# Mutating a Minibinder Against Maize Actin-Depolymerizing Factor 1

The target is actin-depolymerizing factor 1 from *Zea mays*.

Target sequence: MANSSSGLAVNDECKVKFRELKSRRTFRFIVFRIDDTDMEIKVDRLGEPNQGYGDFTDSLPANECRYAIYDLDFTTIENCQKSKIFFFSWSPDTARTRSKMLYASSKDRFRRELDGIQCEIQATDPSEMSLDIVRSRTN

Starting binder sequence: EDILDYIWRELREYMTRADRREFRRLRRLFRSGEWRRNREEFWSALERLYERLQRRKRRRERAAAQ

Folding the sequences together gives this model.
């Protein structure tokens, strides 16, 4: 009999909150955490719509891995208001090896569960996800 | 898909013969479910293998950049 389960499950709340962010713009960002006891990806934190990029980066632990979604609002050169959904893989060098291993191996599958991601950023320190870098990916 | 599949796909080229034996042992434990009887031993062994392979990969990448 084929094994039907992959090693890491995605908690339903992850998809529910992401869909809510997409359709209703109820969150500025969502931070996700792997629970290696349950072998499951869970929602860790939700960012309110009036929070900004600084609040998002402050929500990421300096020594632990996370995945995240940030909904970036910006104005085009033609003065049109637009938004773009960014996926972040935060994997600081100081994080535990087990954590880095689990996040690296689960990233592609987890991203596929979140339909509508437009850009992806991989960061090992804050300078790799500066707002300048993020803005450069909008055009 | 699972962590063993990821390690094989990304890091198999850095495995020695001994590494491949250890990988196969860990894969058997994972797929049979036996790993759950000794969770920390399994994760520690997998972590040591992963670290060894990553160090080898980084070493080759530095050499290639020079």
């Amino acid at each position: 009999m084929a094994n039907s389960s992959s090693g890491l499950a995605v908690n339903d709340e992850c998809k529910v909150k992401f869909r809510e962010l997409k359709s209703r713009r109820t969150f500025r960002f969502i931070v996700f955490r792997i629970d290696d006891t349950d072998m499951e990806i869970k929602v860790d934190r939700l960012g309110e719509p009036n929070q900004g990029y600084g609040d998002f980066t402050d929500s990421l632990p300096a020594n632990e891995c996370r995945y995240a979604i940030y909904d970036l609002d910006f104005t085009t050169i033609e003065n049109c208001q637009k938004s773009k959904i960014f996926f972040f893989s935060w994997s600081p060098d100081t994080a535990r090896t087990r954590s880095k291993m689990l996040y690296a191996s689960s990233k592609d599958r987890f991203r596929r569960e979140l339909d509508g991601i437009q850009c992806e950023i991989q960061a090992t320190d804050p300078s790799e996800m500066s707002l300048d870098i993020v803005r450069s990916r909008t055009n | 898909e699972d962590i063993l599949d990821y390690i094989w796909r990304e890091l198999r080229e850095y495995m020695t013969r001994a590494d491949r034996r250890e990988f196969r042992r860990l894969r058997r434990l994972f797929r049979s479910g036996e790993w759950r009887r000794n969770r920390e031993e399994f994760w520690s062994a997998l972590e040591r293998l992963y670290e060894r392979l990553q160090r080898r990969k980084r070493r080759r990448e530095r050499a290639a950049a020079q």

All structures and binding effects described here are computational predictions, and none is an experimental measurement.

## 1. D5Q, Y6F and K57R

The first candidate combines binder mutations D5Q, Y6F and K57R, and predicted affinity is essentially unchanged. In helix 1, F6 lies against target A104 and S105 just as Y6 does, which suggests that the hydroxyl is dispensable. Positions 5 and 57 make no lasting target contact in either form. Elsewhere, binder D2 and F30 reach target S6, but binder E51 loses target T97 and binder E1 approaches the like-charged target D108. The starting design is retained.

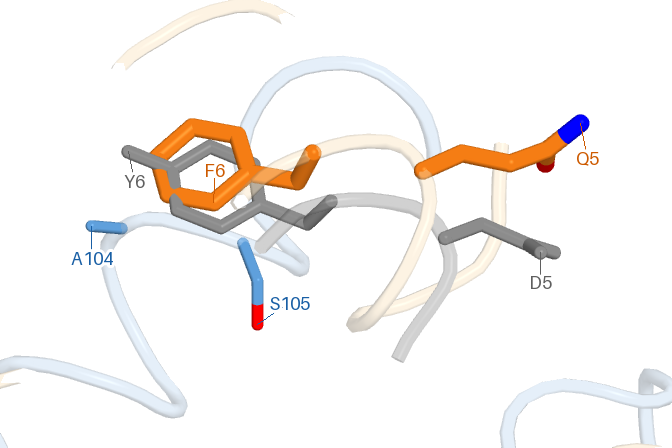
Y6F and D5Q are shown with target A104 and S105, with old side chains in gray, new ones in orange and target residues in blue. Here and below, any dashes link polar atoms that lie close in one sampled model; the description keeps to bonds found in a majority of the models.

## 2. W43L and E51L

With W43L and E51L in helix 3, predicted affinity falls. The original W43 spreads across target M39, R98, M101 and L102, while E51 hydrogen-bonds to target T97. Leucine offers less surface than tryptophan and cannot form glutamate's side-chain hydrogen bond. Either loss could matter, but the candidate cannot be placed reliably on the target, and it is set aside.

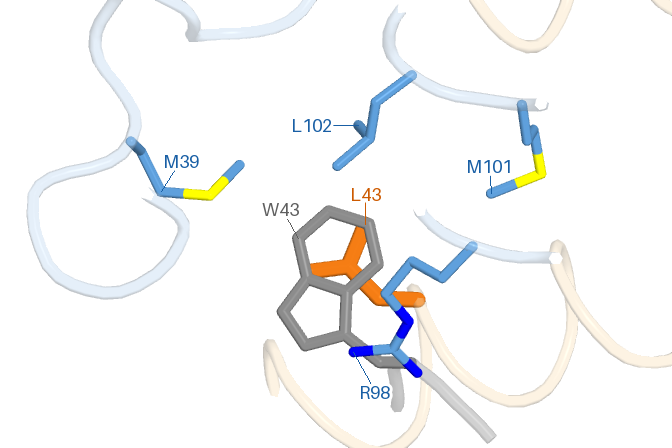
W43L is shown with target M39, R98, M101 and L102.

## 3. I3L and W43F

Pairing I3L with W43F lowers predicted affinity. In the starting design, I3 of helix 1 touches target M101, L102 and S105, sharing the first two with binder W43. Both mutations preserve hydrophobic character but alter shape, perhaps disturbing the fit over this shared patch. No dependable bound arrangement emerges, and neither mutation can be blamed alone. The starting design stands.

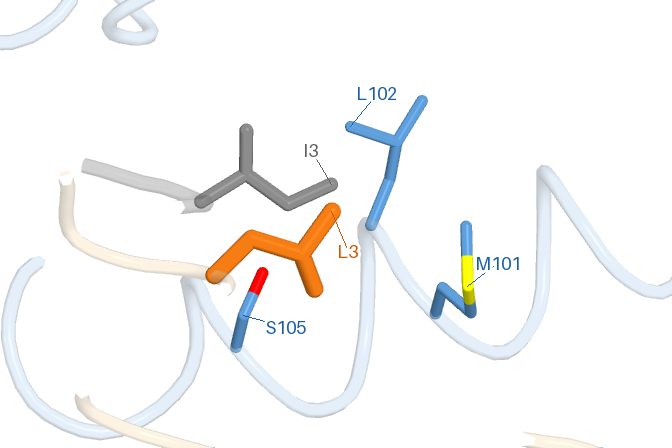
I3L appears with target M101, L102 and S105.

## 4. Y6F, F30W and E47T

This candidate carries Y6F, F30W and E47T, and predicted affinity rises sharply. The contacts change surprisingly little. F6 keeps target A104 and S105, while position 30 in helix 2 goes from grazing target G7 to grazing S6. In helix 3, T47 rests against target T97 and R98, as E47 does. Binder E51 loses its hydrogen bond to T97.

A short, uncharged threonine may fit this spot more economically than a flexible glutamate, although this comparison cannot separate the mutations. All three are carried forward in the best design so far.

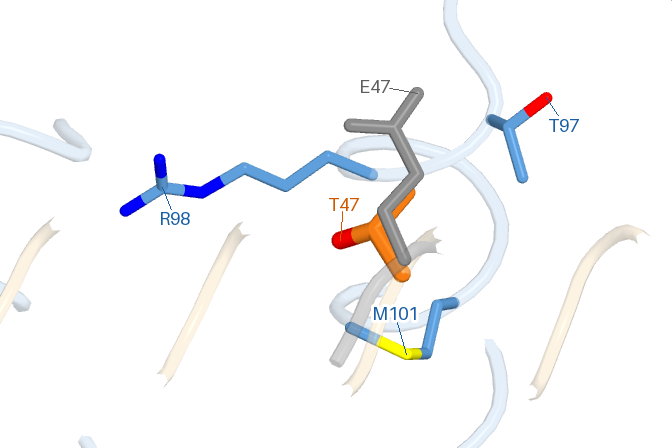
E47T is drawn with target T97, R98 and M101.

## 5. W43F and L49I

When W43F and L49I are added in helix 3, predicted affinity rises. The smaller F43 ring keeps target M39 and R98 but gives up M101 and L102, and binder I3 also loses M101. Binder R39 gains a hydrogen bond to the backbone of target D36. Position 49 has no persistent target contact before or after.

Both mutations are kept. Since W43F also appears in candidate 3, its effect may depend on the surrounding sequence, or the accompanying mutations may decide both outcomes.

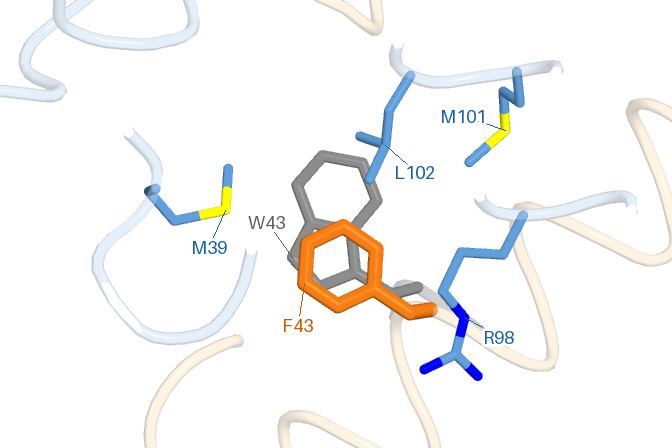
W43F is shown with target M39, R98, M101 and L102.

## 6. D5Q

On its own, D5Q in helix 1 leaves predicted affinity about level. Neither side chain engages the target steadily, which may be why removing the charge matters little. Binder D2 and R36 gain hydrogen bonds to target S6 and S5, respectively, and binder I3 regains target M101, without evident benefit. D5 is retained.

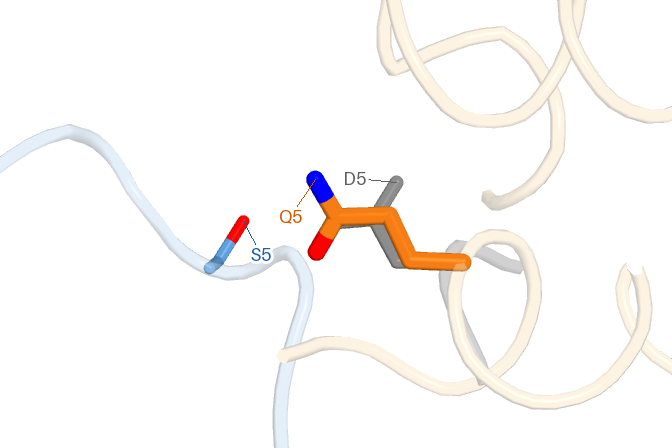
D5Q appears with target S5.

## 7. T47E

The reversion T47E makes predicted affinity fall. T47 sits against target T97 and R98, whereas E47 touches R98 and M101 and forms a salt bridge with R98. Binder E51 also loses T97, while binder W30 and R31 gain hydrogen bonds near the target's N-terminus.

The salt bridge may fail to repay the cost of ordering and partly desolvating glutamate. This isolated reversion suggests that threonine contributes to the gain in candidate 4, and T47 stays.

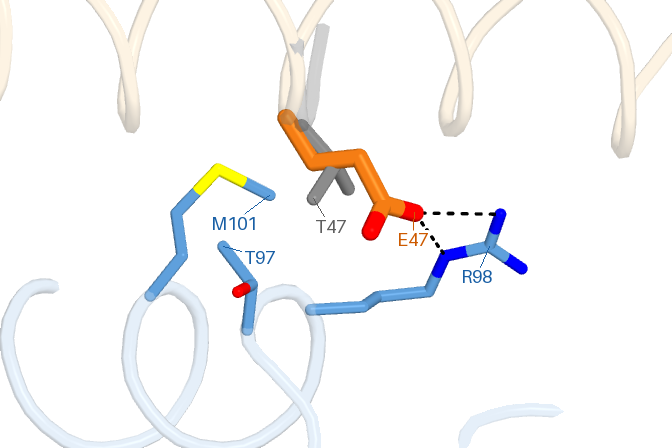
T47E is drawn with target T97, R98 and M101.

## 8. I3Y, F43N and Y50I

With I3Y, F43N and Y50I together, predicted affinity falls, and the binder shifts on the target. Position 3 trades target S105 for M101, L102 and hydrogen bonds to R98. N43 also hydrogen-bonds to R98 but lacks the contact F43 makes with target M39. Position 50, in helix 3, moves from target M101 to T97 and R98.

Despite some further new contacts, binder R39, E40 and L46 lose their respective links to target D36, R98 and M101. The added hydrogen bonds appear not to compensate for unseating helix 3, and none of the mutations is kept.

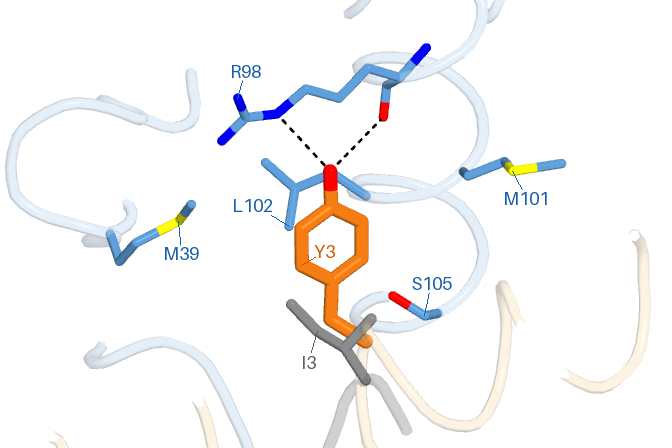
I3Y is shown with target M39, R98, M101, L102 and S105.

## 9. F43Q

The single mutation F43Q sends predicted affinity steeply down. Phenylalanine presents a flat, nonpolar face to target M39 and R98, and both methionine and arginine associate well with aromatic rings. Polar, flexible glutamine presumably cannot replace that surface, and the candidate has no well-defined binding mode. F43 remains.

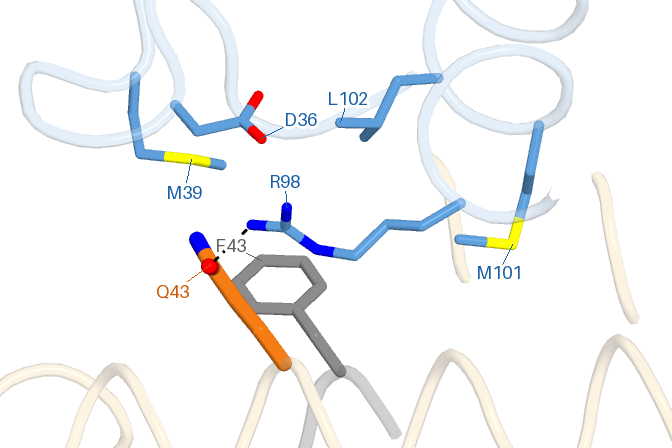
F43Q appears with target D36, M39, R98, M101 and L102.

## 10. L53S

After L53S in helix 3, predicted affinity rises. Neither leucine nor serine holds a stable contact with the target here, so the contacts do not explain the gain. An indirect effect on how the binder's helices settle together is possible. This candidate becomes the best design so far.

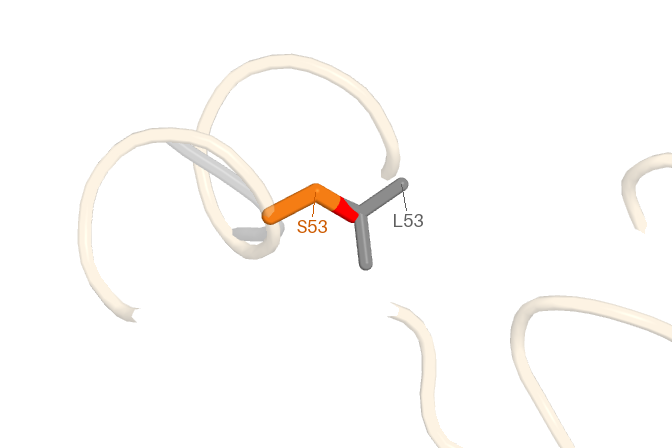
L53S is shown with no target residue near enough to draw.

## 11. E40Q

E40Q removes a charge from helix 3, and predicted affinity falls. The salt bridge from E40 to target R98 becomes a hydrogen bond from Q40. Binder R39 also loses its bond to the backbone of target D36, while binder D2 and W30 gain bonds to target S6. Because glutamine is nearly the same size as glutamate, the result points to the negative charge as the useful feature. E40 is retained.

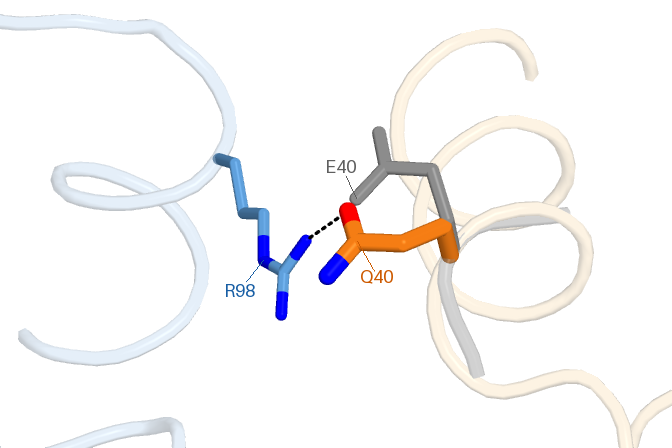
E40Q is drawn with target R98.

## 12. N38H and T47E

Combining N38H with T47E produces no appreciable change in predicted affinity. Position 38, in a binder loop, has no regular target partner with either residue. E47 again forms a salt bridge with target R98, this time preserving threonine's contact with target T97. Binder W30 and R31 add bonds to target S5.

Keeping T97 may explain the milder outcome than in candidate 7, although H38 and S53 also distinguish the two. In neither case does the extra salt bridge bring a net gain, and both mutations are dropped.

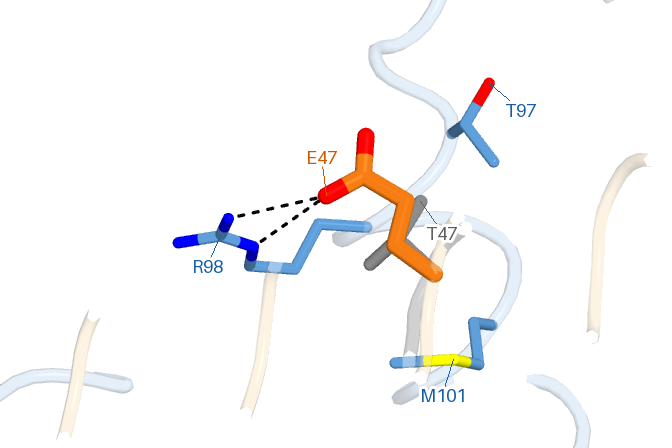
T47E appears with target T97, R98 and M101.

## 13. R31H

With R31H in helix 2, predicted affinity probably falls. Neither residue contacts the target consistently, so any effect seems indirect. Binder I3 gains a backbone-to-backbone hydrogen bond with target S6 and loses target S105, but this offers no firm explanation. R31 stays.

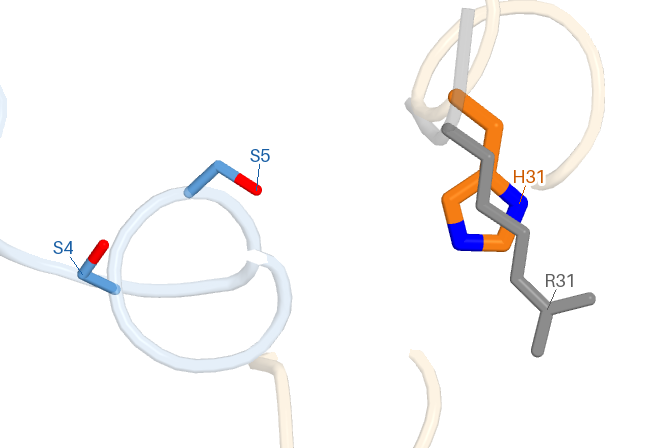
R31H is shown with target S4 and S5.

## 14. T47W, Y50L and E51Y

Introducing T47W, Y50L and E51Y into helix 3 causes a large fall in predicted affinity. All three original residues touch target T97, with T47 also reaching target R98 and Y50 reaching target M101. Bulky rings at 47 and 51 may crowd this region, while leucine at 50 removes an aromatic surface. The candidate's placement is too uncertain to confirm either idea, and it is discarded.

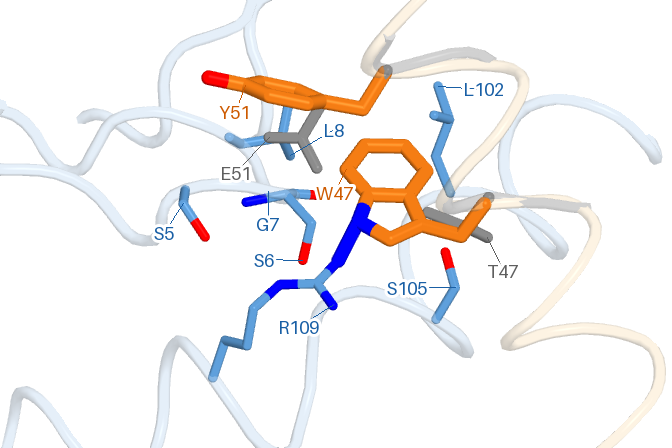
T47W and E51Y are shown with target S5, S6, G7, L8, L102, S105 and R109, with the old binder superimposed on the new pose.

## The resulting design

The best design overall is candidate 10, which carries Y6F, F30W, W43F, E47T, L49I and L53S. Its predicted affinity is far above that of the starting design, and its interface is modelled with confidence.

Final binder sequence: EDILDFIWRELREYMTRADRREFRRLRRLWRSGEWRRNREEFFSALTRIYERSQRRKRRRERAAAQ

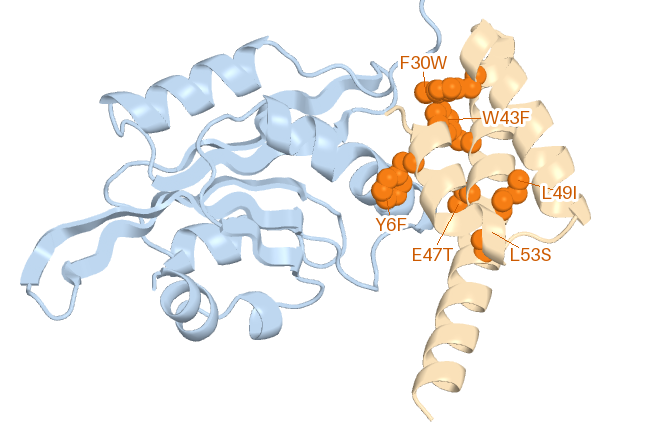
The final complex shows the target in pale blue and the binder in pale orange, with side chains that differ from the start as orange spheres.

## What this target wants from a binder

The predictions favor largely nonpolar coverage of the target's helical surface from T97 to S105 and of nearby M39, with a charged partner for R98. Binder helix 3 supplies most of this. It does best with an aromatic ring at 43, a negative charge at 40 and a compact threonine at 47. Alongside them, binder L46 and Y50 cover target M101, Y50 and E51 meet target T97, and R39 hydrogen-bonds to the backbone of target D36 and T37.

In helix 1, hydrophobic I3, F6 and I7 together contact target L8, M101, A104 and S105, while binder W30 and W35 join F43 around target M39. The side-chain preferences of these supporting positions are not tested singly. Away from the contacts, serine is favored over leucine at 53.

The predictions argue against polar amides at 43, neutralizing 40, and combining large rings at 47 and 51 with loss of the ring at 50. They give little reward for extra hydrogen bonds to the target's N-terminal serines, or for another salt bridge to R98 from position 47.